# Mutating a nanobody against an RpiR family regulator

The target was an RpiR family transcriptional regulator from Gammaproteobacteria.

Target sequence: MSVEIDIISQITERYSALRDAEKKVADLITDDVSSAANASITELAEQASVSEATITRFAKAVGCKNVRDLKIKLAQSLAVGQRFIIEPPVQTGHQYLRVHQTSFGHQPSAH

Starting nanobody, numbered sequentially along its chain: EVQLVESGGGLVQAGGSLRLSCVASGIDSFYKLKAWYRQPPGNERDWVATIGRKGTFYADSVKGRFTVSRDNAKNTLYLQMNSLEPEDTATYYCWDPYSGIWGQGTLVTVSS

Predicted structure:
Amino acid sequence: MSVEIDIISQITERYSALRDAEKKVADLITDDVSSAANASITELAEQASVSEATITRFAKAVGCKNVRDLKIKLAQSLAVGQRFIIEPPVQTGHQYLRVHQTSFGHQPSAH
Amino acid sequence: EVQLVESGGGLVQAGGSLRLSCVASGIDSFYKLKAWYRQPPGNERDWVATIGRKGTFYADSVKGRFTVSRDNAKNTLYLQMNSLEPEDTATYYCWDPYSGIWGQGTLVTVSS
């Protein structure tokens, strides 16, 4: 099980725990991963309106050793997943309905 | 206020396809990060896919078979699942990292 954890998965999972400034970095990166992978630390900080120290803290917060490691992992994610939004084929039509009465009006009354 | 509702799950034979939907309401940031996760029976919840404004990202186990997309006008997130395998059997959840809200889940069962 030599599973490399995708950096986008890490950013997604850890987002709520990031500090506000770090969330700005996450937003910038996920808005345009290609641009982020190619940007310098100074460019990232400027574009996200944060300090360079914040970029370094973000990298560590999402499981990277440093900003260089973050950029390598962003480039790896690009190589695998970005370029296709493919219209889905027609569904198979094997209709086993688990959703009849239970898919309606469920009550996520949180607060 | 914030609500995510998944639908489209069901029973399908191996090799088949399903399209899941997640309708969002009360979310101001729908066009930002959203994700699909799944929880196989008796296991922990696993990441499946993330969609951002410009890009899509997938777990290795689903690459080439699953496609995440969205319709911003309808506030609806989709997961197209092709070439389904029994190992894809799970409850599928949509996730909004910004609000911290999960949907209720929709069960997908893939029979061999």

All structures and outcomes here are computed predictions, not measurements of binding.

## F57->M + Y98->F

The nanobody's F57, in CDR2, lay against target I8 and V33, while Y98, in CDR3, met target Y15. The mutant ranked lower than the starting design. It had no reliable pose, so the loss of one ring could not be separated from the loss of the other's hydroxyl.

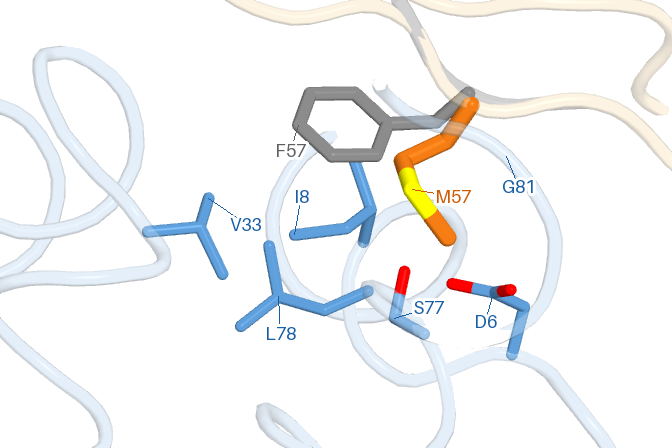
F57->M near target I8 and V33, with the old side chain gray, the new one orange and target residues blue. Only one of the repeated predictions is pictured each time, with dashes for its possible hydrogen bonds; some don't hold up in repeat predictions, and the text doesn't count them.

## L33->Y + Y58->D

L33 in CDR1 touched target T30; Y58 in CDR2 had no lasting contact. The modelled interface deteriorated sharply, leaving no credible pose. Tyrosine may have crowded the leucine's site, though the added charge could also have mattered.

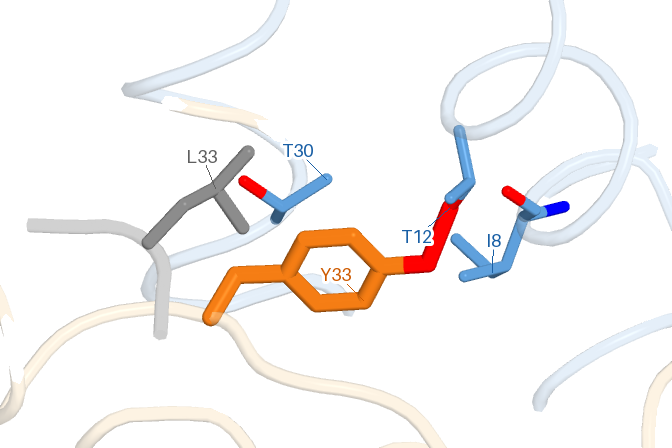
L33->Y beside target I8, T12 and T30.

## L33->N + P97->N

Asparagine replaced both L33, against target T30, and CDR3's P97, against target Y15. This was predicted to be very harmful. No dependable placement emerged, perhaps because two nonpolar contacts became polar and the loop lost proline's rigidity.

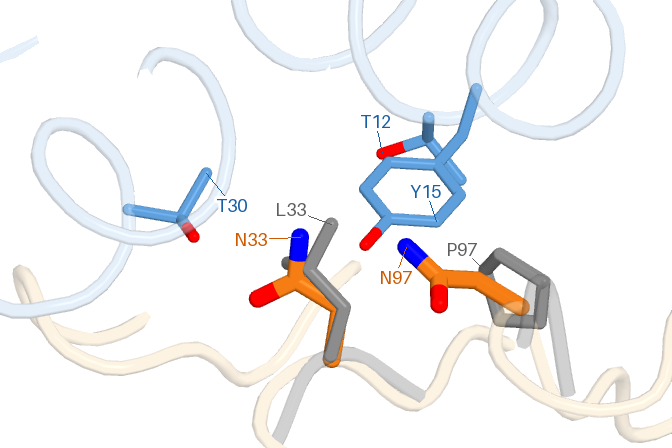
L33->N + P97->N near target T12, Y15 and T30.

## T56->E + F57->K

In CDR2, T56 only grazed target Q82, while F57 covered target I8 and V33. The mutant ranked far lower and could not be docked confidently. A charge beside those hydrophobic residues was plausibly costly, although neither mutation was tested alone.

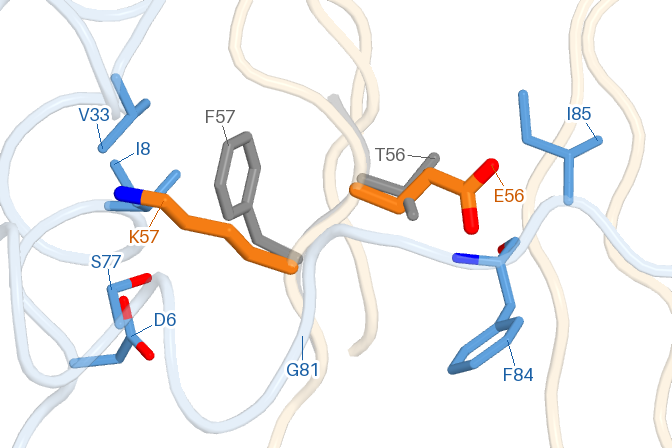
T56->E + F57->K near target I8, V33 and I85.

## L33->D + K54->R

L33 rested on target T30, and CDR2's K54 touched target D31 and formed a salt bridge with target D32. The modelled interface deteriorated badly, and the pose became uncertain. Since arginine preserved the positive charge, the likelier culprit was a carboxylate in leucine's nonpolar site.

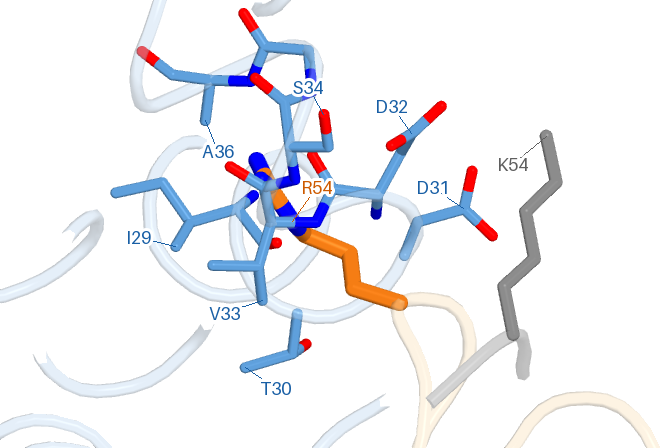
K54->R near target D31 and D32.

## T50->Y + K54->E

T50 in CDR2 touched target I8 and hydrogen-bonded to target T12, while K54 faced the target's D31 and D32. The pair was predicted to be severely harmful. With no trustworthy pose, crowding by tyrosine and repulsion between glutamate and the aspartates both remained possible causes.

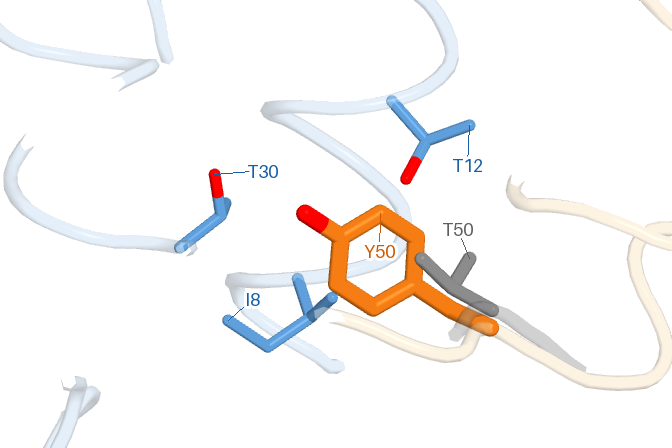
T50->Y beside target I8, T12 and T30.

## L33->M + T50->P

These mutations replaced the leucine against target T30 and the threonine against target I8 and T12. The mutant fell far down the ranking and found no convincing pose. Methionine is a mild substitute, but proline lacks threonine's hydroxyl and may have distorted the strand.

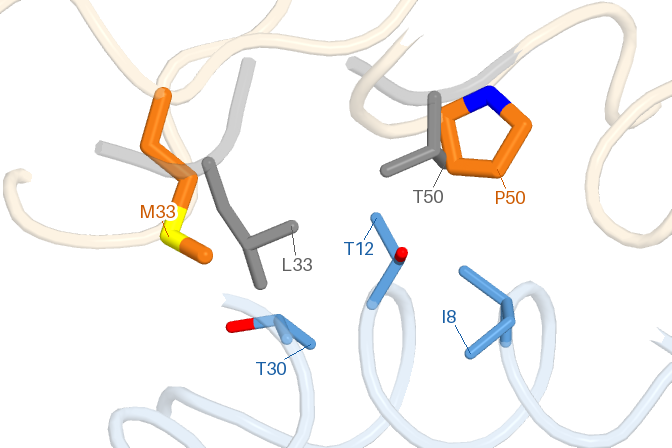
L33->M + T50->P near target I8, T12 and T30.

## F57->N + Y58->R

F57 contacted target I8 and V33, whereas Y58 had no regular partner. The change was predicted to be harmless, with about the same rank, so the starting design remained the current lead.

N57 still touched target I8 and hydrogen-bonded to the backbone of target T30; R58 stayed unengaged. In the shifted pose, nanobody W47 reached target I8 and W95 reached target T12 and E13, while T50 left target I8 and R53 left target D31. The new contacts apparently offset the losses, so the ring at 57 was not indispensable.

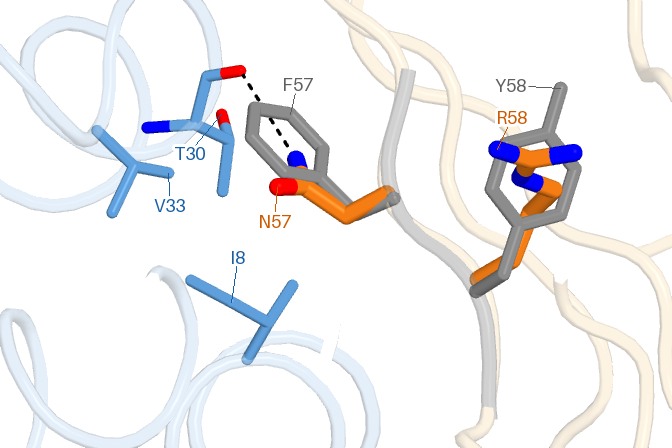
F57->N + Y58->R with target I8, T30 and V33.

## L33->H + F57->W

Larger, ring-bearing side chains replaced L33, at target T30, and F57, at target I8 and V33. The modelled interface deteriorated greatly. No pose was well supported, and either side chain may have fitted poorly in the available space.

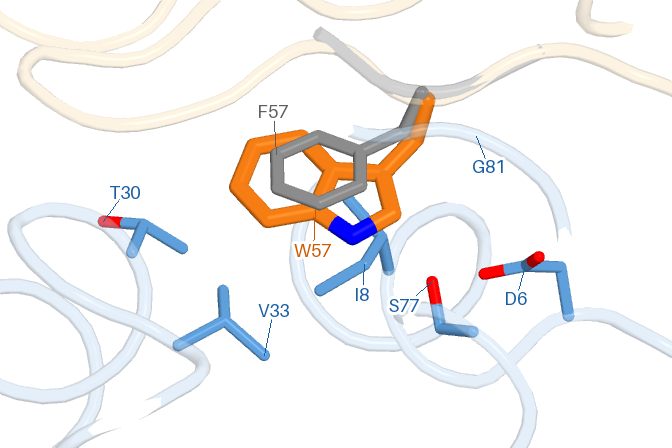
F57->W near target I8, T30 and V33.

## R53->T + K54->I

In CDR2, R53 formed a salt bridge with target D31, and K54 formed one with target D32. The mutant ranked lower. Its placement was unresolved, but removing both positive charges opposite an acidic patch was a plausible explanation.

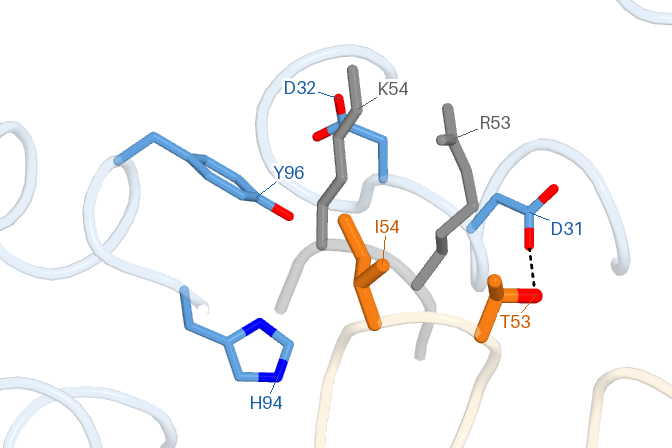
R53->T + K54->I near target D31 and D32.

## L33->W + K54->L

L33 abutted target T30, while K54 paired with target D32. Changing both was predicted to be strongly harmful, and no firm pose resulted. Tryptophan may have been too bulky, and leucine offered the aspartates no countercharge.

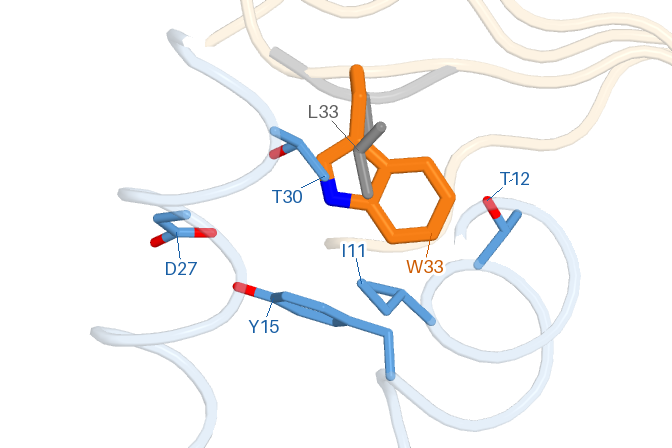
L33->W near target Y15, D27 and T30.

## K54->R + T56->I

K54 lay along target D31 and D32, and T56 just brushed target Q82. This mutant ranked higher and became the current lead, carrying both mutations forward.

The pose shifted: R54 touched target D31 without the old salt bridge to target D32, and I56 met target I85. Retained charge and a new hydrophobic contact may both have helped. The result also pointed to L33->D as the problem in the earlier mutant containing K54->R.

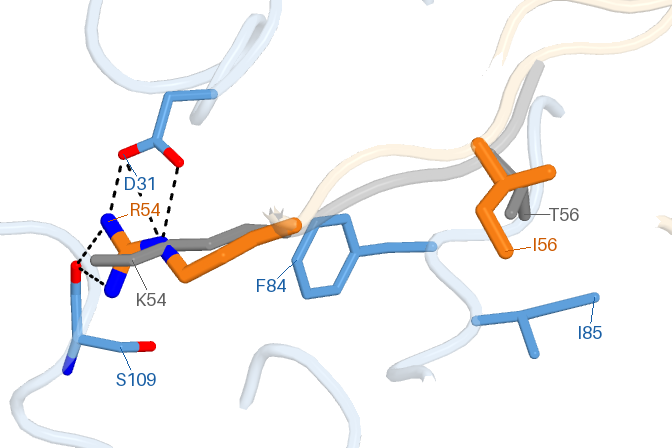
K54->R + T56->I with target D31, F84 and I85.

## T50->Q + Y98->V

In the current lead, T50 still met target I8 and T12, and Y98 touched target Y15 and K23. The modelled interface deteriorated steeply, with no secure pose. Glutamine was perhaps too long to reproduce threonine's hydrogen bond, and valine too short to replace the aromatic ring.

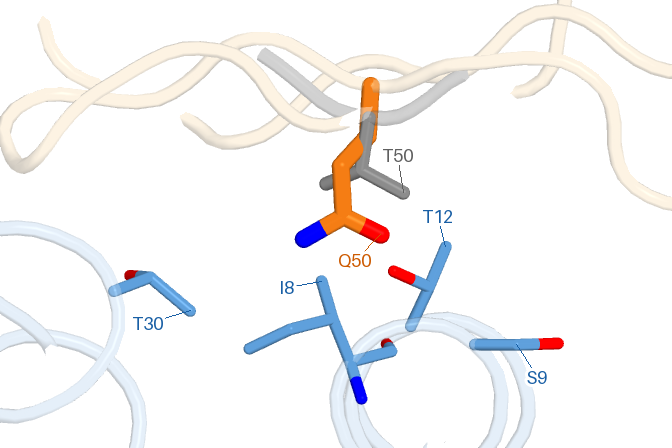
T50->Q beside target I8, T12 and T30.

## K32->H + S99->N

Neither the nanobody's K32 in CDR1 nor its S99 in CDR3 held a steady contact. The pair was predicted to be helpful, and both entered the current lead.

The new side chains made no persistent contact either, but the pose moved and nanobody W95 hydrogen-bonded to the backbone of target T12. The benefit may have been indirect; the contacts did not show which mutation was responsible.

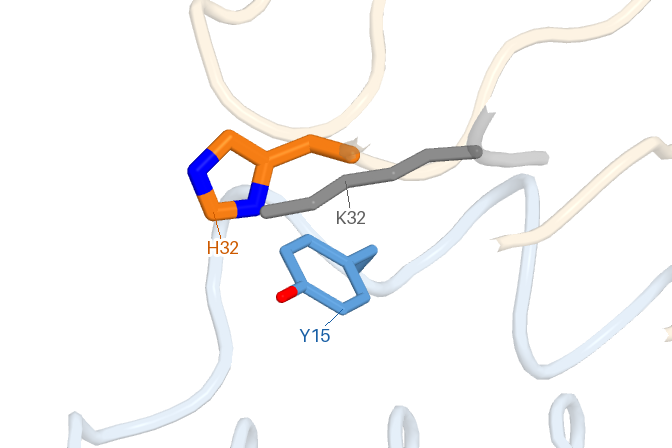
K32->H with target Y15.

## L33->A + T50->H

L33 now touched target Y15 as well as T30, and T50 retained its contacts with target I8 and T12. The mutant ranked far below the current lead and lacked a reliable pose. Alanine probably left a gap, while histidine may have overfilled threonine's site.

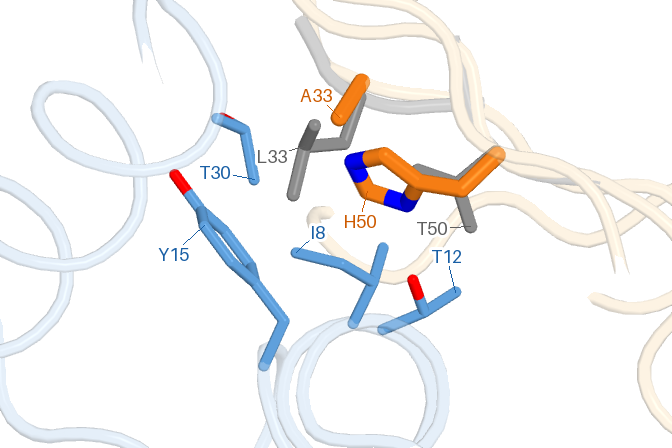
L33->A + T50->H near target I8, T12, Y15 and T30.

## I56->T + G100->Q

By now I56 had no consistent target contact, and G100 in CDR3 only skimmed target S16. The modelled interface improved, and this mutant became the current lead.

Q100 lay against target S16, while the restored T56 stayed free. As the pose shifted, nanobody R53 regained target D31 and Y98 regained target K23, but W95 lost its hydrogen bond. Glutamine's reach was a plausible benefit, though not isolated from the reversion.

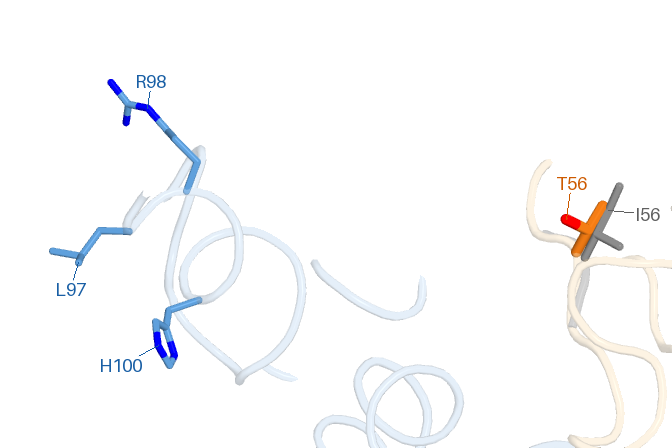
I56->T with target L97, R98 and H100.

## The final design

That last mutant was the best overall: EVQLVESGGGLVQAGGSLRLSCVASGIDSFYHLKAWYRQPPGNERDWVATIGRRGTFYADSVKGRFTVSRDNAKNTLYLQMNSLEPEDTATYYCWDPYNQIWGQGTLVTVSS

It carried K32->H + K54->R + S99->N + G100->Q and ranked far higher than the start, with a moderately confident predicted interface. In this model, nanobody H32 hydrogen-bonded to target D27, R54 formed a salt bridge with target D31, and G55 made a backbone-to-backbone hydrogen bond with target T30.

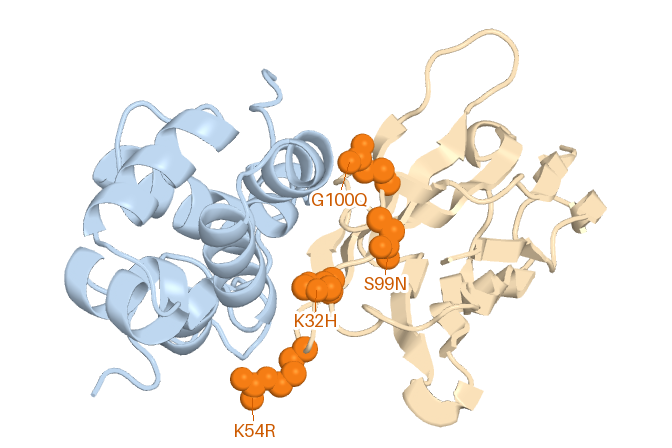
The final complex, with the target pale blue, the nanobody pale orange and side chains that differ from the start as orange spheres.

## What this target wants

The predictions favored covering the target's helical surface around I8, T12, Y15 and T30 while keeping the nanobody's central residues. These were L33, a medium-sized hydrophobe against target Y15 and T30, and T50, a small hydrogen-bond donor for target T12. Every mutant altering either ranked far lower, although each also carried another mutation. Framework aromatics Y37 and W47 lay against target T12 but were never varied.

Around that center, the models favored positive side chains at nanobody 53 and 54 facing target D31, P97 and Y98 against target Y15, and phenylalanine at 57 over target I8 and V33, where asparagine was also tolerated alongside Y58->R. Polar H32 and Q100 reached target D27 and S16 at the edges.

The predictions argued against resizing or charging position 33, placing bulk or proline at 50, and stripping the positive charge opposite the target's aspartates.